# A minibinder on the strands of archaeal initiation factor 5A

Our surface is a patch of beta strands and an adjoining loop on archaeal translation initiation factor 5A. Valine and isoleucine side chains lie among charged and polar neighbours, and a helical minibinder of 63 residues covers them.

Here is the target: MTKKPVEVKTLKVGKYVVLDDHPCRIVNIQISSPGKHGSAKAKIDAIGLFDGQKRQTVKPVDAKIDIPIIEKKSAQVLAITKDIVQLMDLETYETFELPKPPELEGKLVEGGEVEYIQSLGYQKIARVK

Here is the starting binder: DELEEQREEAKEQFKKYAREALKNGEWTKETFSEALRDLAYFLYPDDPKEQIKLRIEMYKELL

Folding the sequences together gives this model.
Amino acid sequence: MTKKPVEVKTLKVGKYVVLDDHPCRIVNIQISSPGKHGSAKAKIDAIGLFDGQKRQTVKPVDAKIDIPIIEKKSAQVLAITKDIVQLMDLETYETFELPKPPELEGKLVEGGEVEYIQSLGYQKIARVK
Amino acid sequence: DELEEQREEAKEQFKKYAREALKNGEWTKETFSEALRDLAYFLYPDDPKEQIKLRIEMYKELL
């Protein structure tokens, strides 16, 4: 299971939502009253967790919307190059490579431990442990 | 103006959620920093100085 449906009305700023097949962090929710016979609608603004892109949707508060399953995992840093970090997952011992995040420049150490997140087929290094 | 009112409403909504999440342990300081970065970008996408100003203000108020 990579995502699950919830009612829009249960969403909160700081929580996550799937928009355009991307996991996103919600930064703003505005509820509007409809006319006499409509249902309330939520305008949801969010930022992609993996690509940093702004996304927006408008849906009735009783509608269903997907939230992502987000896994937080630990890996050991095996090698650091200019653009790539080679990692080993500490649970499965599988090796893989991820882009070196610019915000962690100077903090990554060979042999050190990092947390990475995985959701909807996307992965990124989140922090140094 | 209407844009500034919308920004202030979003800031107050964020503070409300962040206070609760930090108090109950749902957010670490790292999670707070990431969410705040996203908010600052959302509110001031073309103004890095305003993004920084907001982030400092929120750190001072909430941490």

The binder's first helix lies by the target's Val13, while its second crosses the target's Arg25, Val27, Ile47 and Lys54. Every verdict on binding is computed from predicted structures, and nothing is measured. Each trial makes replacements in the best binder so far, which we call the baseline.

## Where the helices meet the target

We begin with threonine in place of Tyr17 and lysine in place of Leu39, one in each helix. The pair probably leaves the binder holding far less tightly, by prediction, and we drop it. Tyr17 rests against the target's Lys12 and Val13, and Leu39 grazes its Val27; the variant has no reliable placement. Lost aromatic packing or a charge beside valine could be responsible.

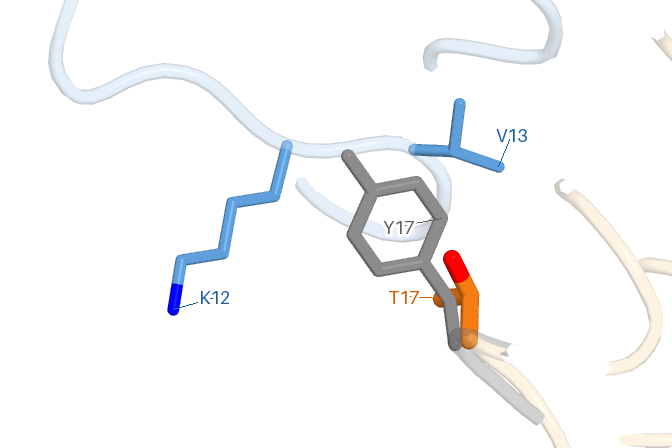
Threonine in place of Tyr17, overlaid on the earlier pose near target Lys12 and Val13, with the old side chain gray, the new one orange and target residues blue. Throughout, dashed lines are the polar contacts of just the one model drawn; a bond that most other predictions lack is treated as absent in the text.

Next comes leucine in place of Tyr41, on the second helix. Predicted affinity goes up. Tyrosine touches the target's Ile47 and Lys54, whereas leucine touches its Ile47 and Gly52. The binder's Leu39 also settles against target Val27, and its Phe42 reaches target Gln56, so the smaller side chain may seat the helix better. This becomes our baseline.

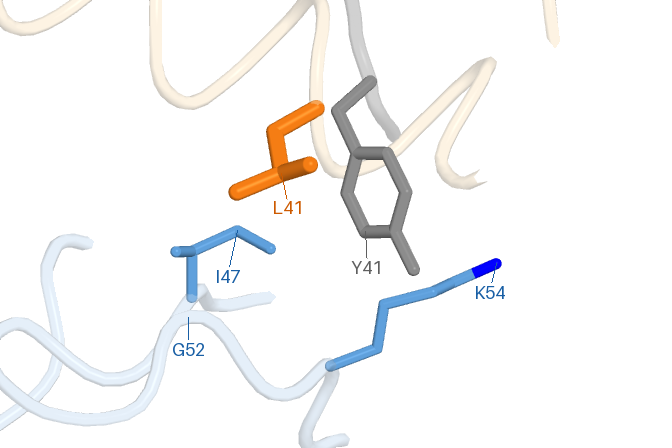
Leucine in place of Tyr41, beside target Ile47, Gly52 and Lys54.

Phenylalanine in place of Leu39 registers as a possible loss of computed affinity. Either side chain meets the target's Val27. However, the binder's Phe42 trades target Gln56 for Asn28 and loses its backbone hydrogen bond to target Lys54, while the binder's Phe14 comes off target Val13. Perhaps the ring shifts the helix. Leucine stays in the baseline.

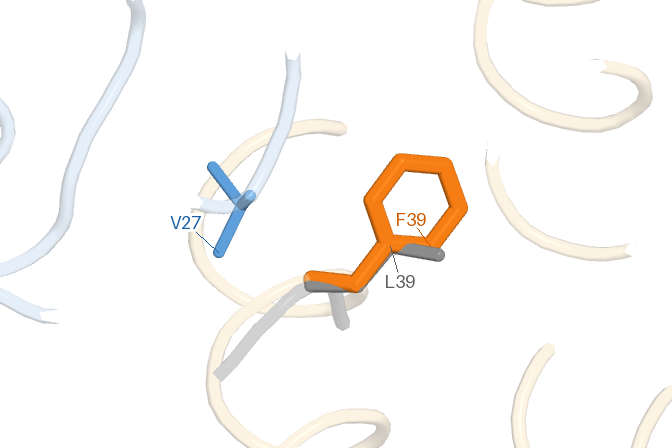
Phenylalanine in place of Leu39, beside target Val27.

The variant with phenylalanine in place of Asp38 has far lower predicted affinity than the baseline. Aspartate lies against the target's Arg25 and Ile47 and forms a salt bridge with that arginine. A bulky, neutral ring cannot supply that pairing, which may be why no convincing complex emerges.

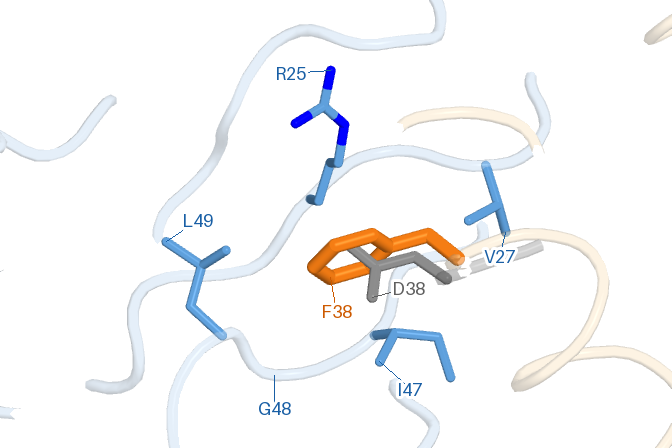
Phenylalanine in place of Asp38, near target Arg25, Val27 and Ile47.

Isoleucine in place of Phe42 is expected to leave the binder holding far less tightly. From the second helix, Phe42 spreads over the target's Val27, Asp45, Ala46, Ile47, Lys54 and Gln56. With isoleucine, the binder's position becomes uncertain, suggesting that being hydrophobic is not enough here.

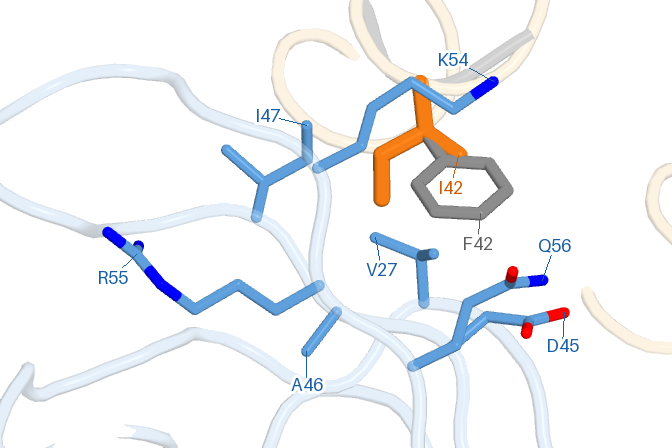
Isoleucine in place of Phe42, overlaid on the earlier pose near target Val27, Ile47 and Lys54.

Now take valine in place of Ala35 together with phenylalanine in place of Leu39. Computed affinity rises sharply, and both enter the baseline. Valine keeps alanine's contact with target Arg25 and adds target Gly14, while Phe39 sits on target Val27. The gain comes although binder Phe14 leaves target Val13 and binder Glu30 loses a salt bridge to target Arg127. Since Phe39 alone does worse, valine appears to make the difference, independently or in partnership, perhaps by filling the space over the glycine.

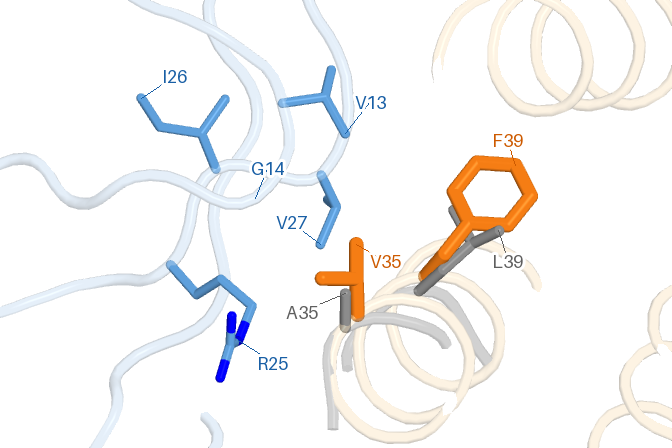
Valine in place of Ala35 and phenylalanine in place of Leu39, near target Gly14, Arg25 and Val27.

Lysine in place of Glu20, on the first helix, signals a possible gain in predicted affinity, and we carry it forward. Neither side chain touches the target steadily, so direct contacts don't explain this. Elsewhere, binder Gln13 gains a hydrogen bond to target Asn28, and binder Pro45 meets target Lys54.

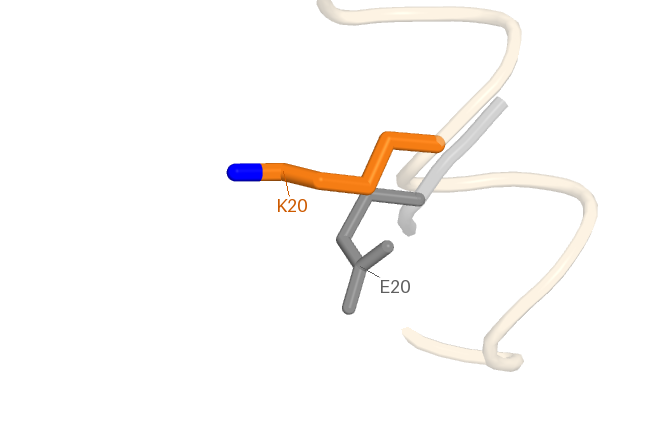
Lysine in place of Glu20, with no target residue close enough to draw.

## The middle of the patch

With alanine in place of Phe42, modelled affinity falls far below the baseline. Alanine keeps the backbone hydrogen bond and still touches the target's Ile47 and Lys54, but gives up its Val27, Asp45, Ala46 and Gln56. The new contacts of binder Gln13 and Pro45 also disappear. A methyl group apparently covers too little surface.

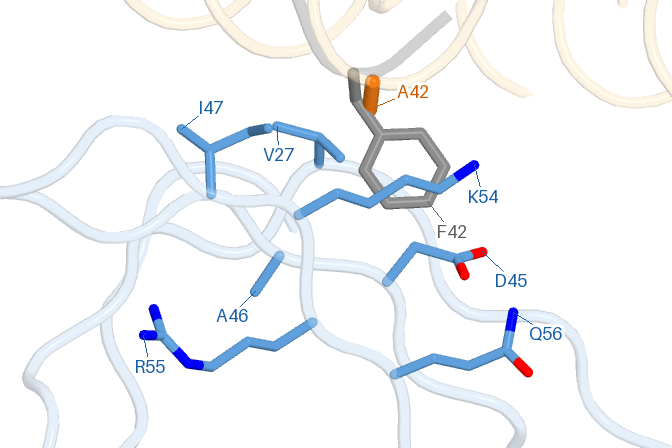
Alanine in place of Phe42, near target Val27, Ile47, Lys54 and Gln56.

Tryptophan in place of Val35 probably loosens the predicted grip a great deal. Valine fits against the target's Gly14 and Arg25, whereas the tryptophan variant finds no dependable seat. The space seems too tight for a double ring.

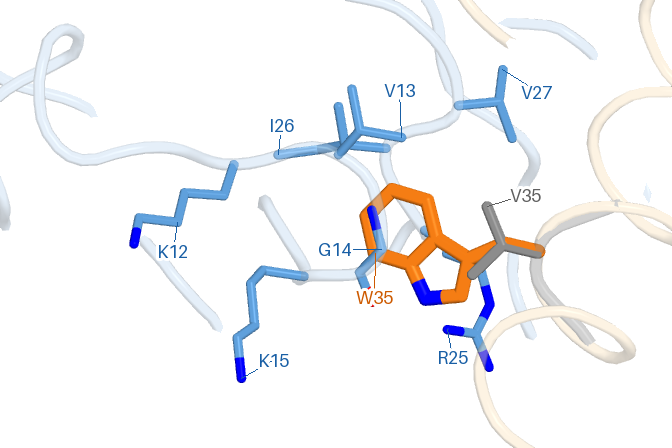
Tryptophan in place of Val35, overlaid on the earlier pose near target Gly14 and Arg25.

What about tryptophan in place of Val35 plus lysine in place of Phe42? Predicted affinity is far down. The baseline packs at both sites, but this variant cannot be placed with confidence. Tryptophan alone already does that, so we learn little about the lysine.

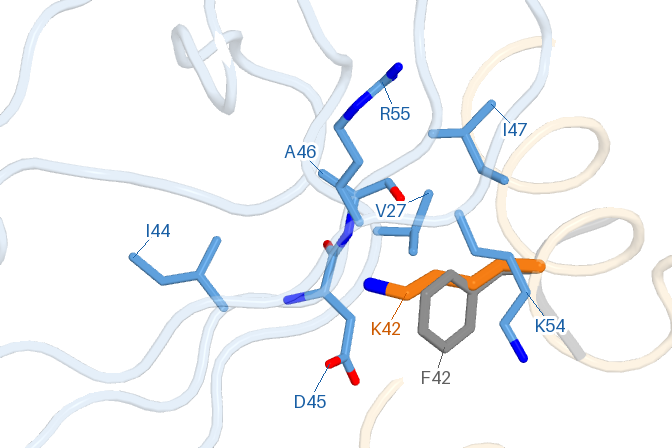
Lysine in place of Phe42, overlaid on the earlier pose near target Val27, Asp45, Ile47 and Lys54.

Lysine in place of Phe14, on the first helix, is flagged for a large loss of computed affinity. Phe14 only brushes the target's Val27, so its contacts hardly explain why the bound arrangement becomes uncertain. The ring may support the binder's own fold.

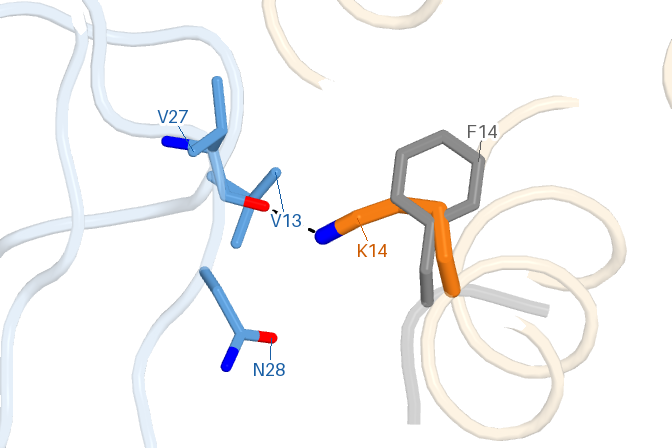
Lysine in place of Phe14, near target Val13, Val27 and Asn28.

The variant with proline in place of Leu41 falls far short of the baseline in predicted affinity. Proline keeps target Ile47 but loses target Gly52. Binder Gln13 also loses its hydrogen bond to target Ile29, and binder Phe42 leaves target Gln56. Proline lacks the amide hydrogen that a helix uses, so distortion is a plausible cause.

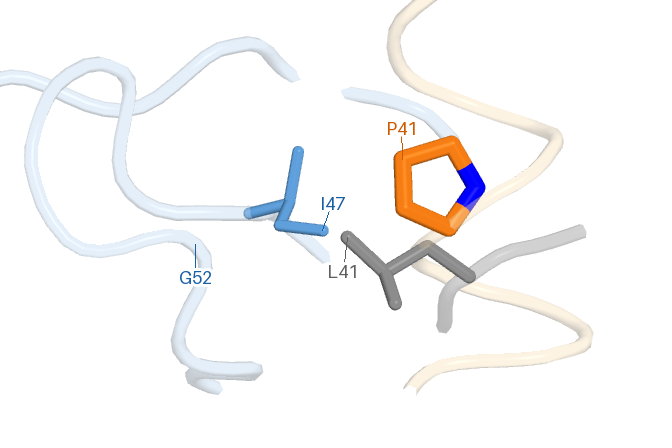
Proline in place of Leu41, beside target Ile47 and Gly52.

## Along the target's strands

Threonine in place of Gln13 likely leaves the modelled binder holding less tightly. From the first helix, glutamine makes hydrogen bonds to the target's Asn28 and the backbone of its Ile29. Threonine merely skims those residues and target Gln30. It is polar too, but apparently too short.

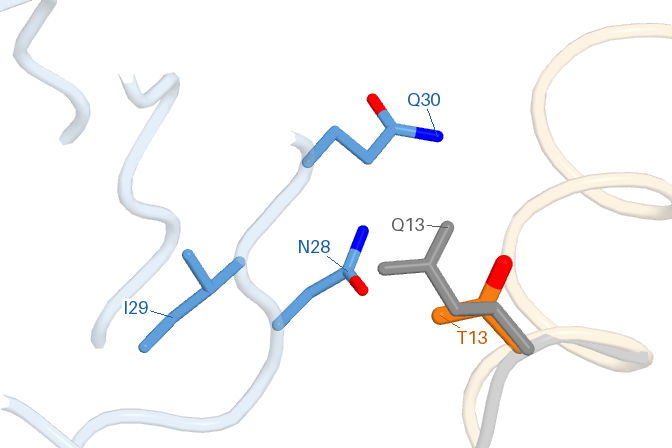
Threonine in place of Gln13, beside target Asn28, Ile29 and Gln30.

With glutamine in place of Phe42, computed affinity drops steeply. The ring's broad contact around target Val27 and Ile47 gives way to an unreliable placement. A flexible amide seems a poor substitute for a flat, nonpolar face.

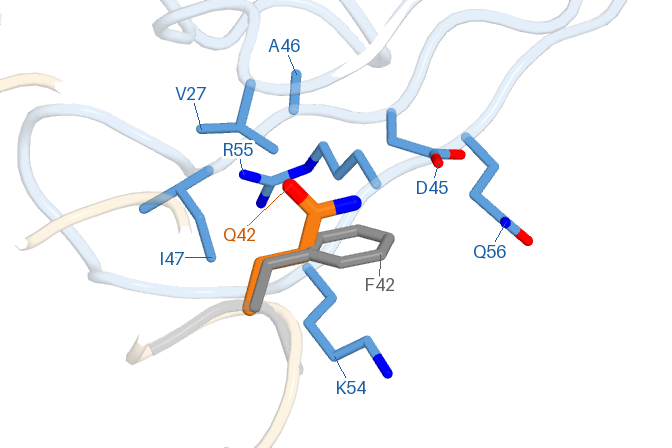
Glutamine in place of Phe42, overlaid on the earlier pose near target Val27, Ile47 and Lys54.

Lysine in place of Leu41, with phenylalanine in place of Pro45, points to a possible gain in predicted affinity. Both join the baseline. Lysine retains leucine's contacts with target Ile47 and Gly52, presumably through its hydrocarbon stem. In the loop after the second helix, Phe45 keeps proline's contact with target Lys54 and adds target Gln53. We cannot credit either replacement separately.

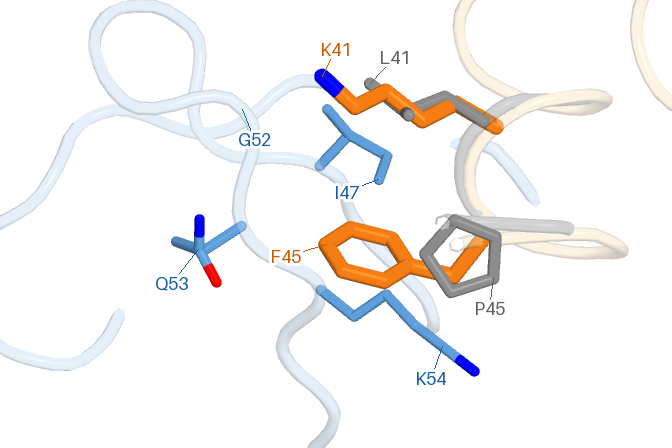
Lysine in place of Leu41 and phenylalanine in place of Pro45, beside target Ile47, Gly52, Gln53 and Lys54.

## The binder's loops and the target's Arg25

With lysine in place of Glu26 and glutamine in place of Asp38, expected affinity is far below the baseline. Glu26, in a loop, scarcely reaches the target's Lys12 and Val13, while Asp38 pairs with its Arg25. The variant yields no trustworthy complex. Losing the salt bridge is a reasonable suspect, though the added lysine may contribute.

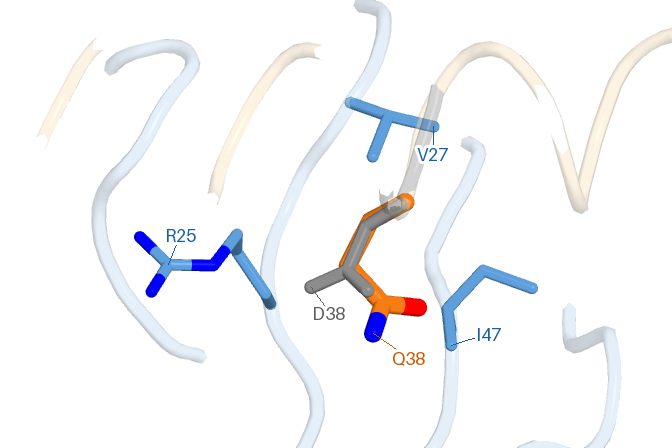
Glutamine in place of Asp38, overlaid on the earlier pose near target Arg25, Val27 and Ile47.

Glycine in place of Asp38 and valine in place of Phe45 probably leave predicted binding much weaker. Glycine forfeits the salt bridge and only grazes target Val27 and Ile47, while valine keeps just target Lys54. Binder Phe42 also trades target Ile47 for Ala46. Lost charge and a floppier helix could both matter, but neither replacement is tested alone.

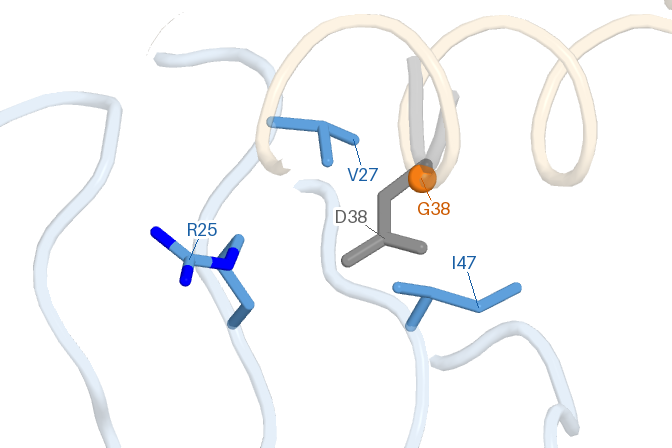
Glycine in place of Asp38, near target Arg25, Val27 and Ile47.

For isoleucine in place of Phe45, computed affinity is about level, and the baseline stands. Isoleucine holds target Lys54 but releases target Gln53, while binder Phe42 picks up target Ala46. The ring at position 45 therefore looks dispensable.

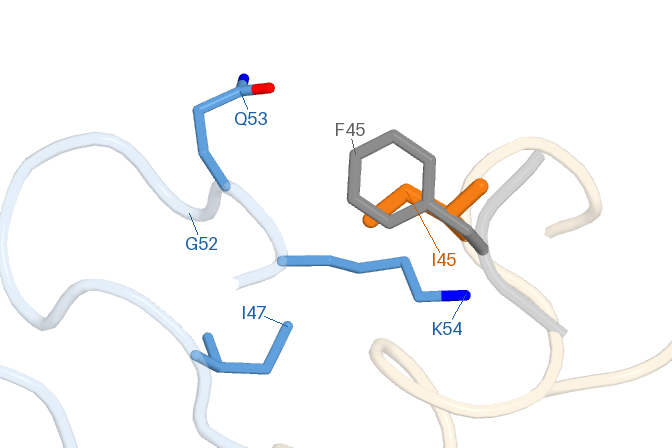
Isoleucine in place of Phe45, near target Gln53 and Lys54.

Phenylalanine in place of Glu34, on the second helix, registers a large predicted loss of affinity. Glutamate forms a salt bridge with target Arg25, which the ring hardly touches. That arginine appears to favor acidic partners at both binder positions 34 and 38.

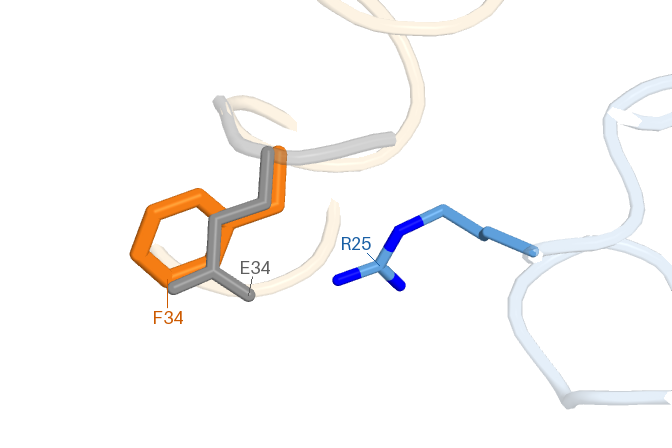
Phenylalanine in place of Glu34, beside target Arg25.

## The whole interface

Our best design carries Lys20, Val35, Phe39, Lys41 and Phe45, and is predicted to bind far better than the start, with a confidently modelled interface.

Here is its sequence: DELEEQREEAKEQFKKYARKALKNGEWTKETFSEVLRDFAKFLYFDDPKEQIKLRIEMYKELL

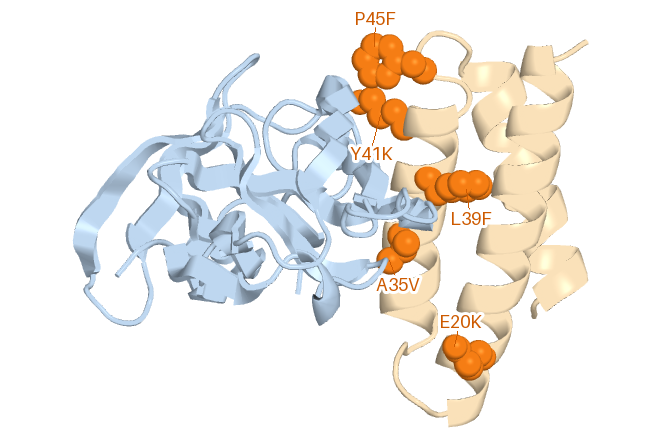
The final complex, with the target pale blue, the binder pale orange and side chains that differ from the start as orange spheres.

So what does this target want? The predictions favor acids at binder positions 34 and 38, facing target Arg25, and phenylalanine at 42, spanning target Val27, Ile47 and Lys54. They favor a compact valine at 35 over target Gly14, at least alongside binder Phe39, and a glutamine at 13 long enough to make hydrogen bonds with the strand.

There is more freedom at binder position 41, where leucine or lysine can lie against target Ile47, and at 45, where phenylalanine and isoleucine fare alike. Less directly, the predictions support lysine at 20 and keeping the binder's Phe14 and perhaps Tyr17. They argue against great bulk at 35, proline at 41, removing either acid, and giving up the ring at 42.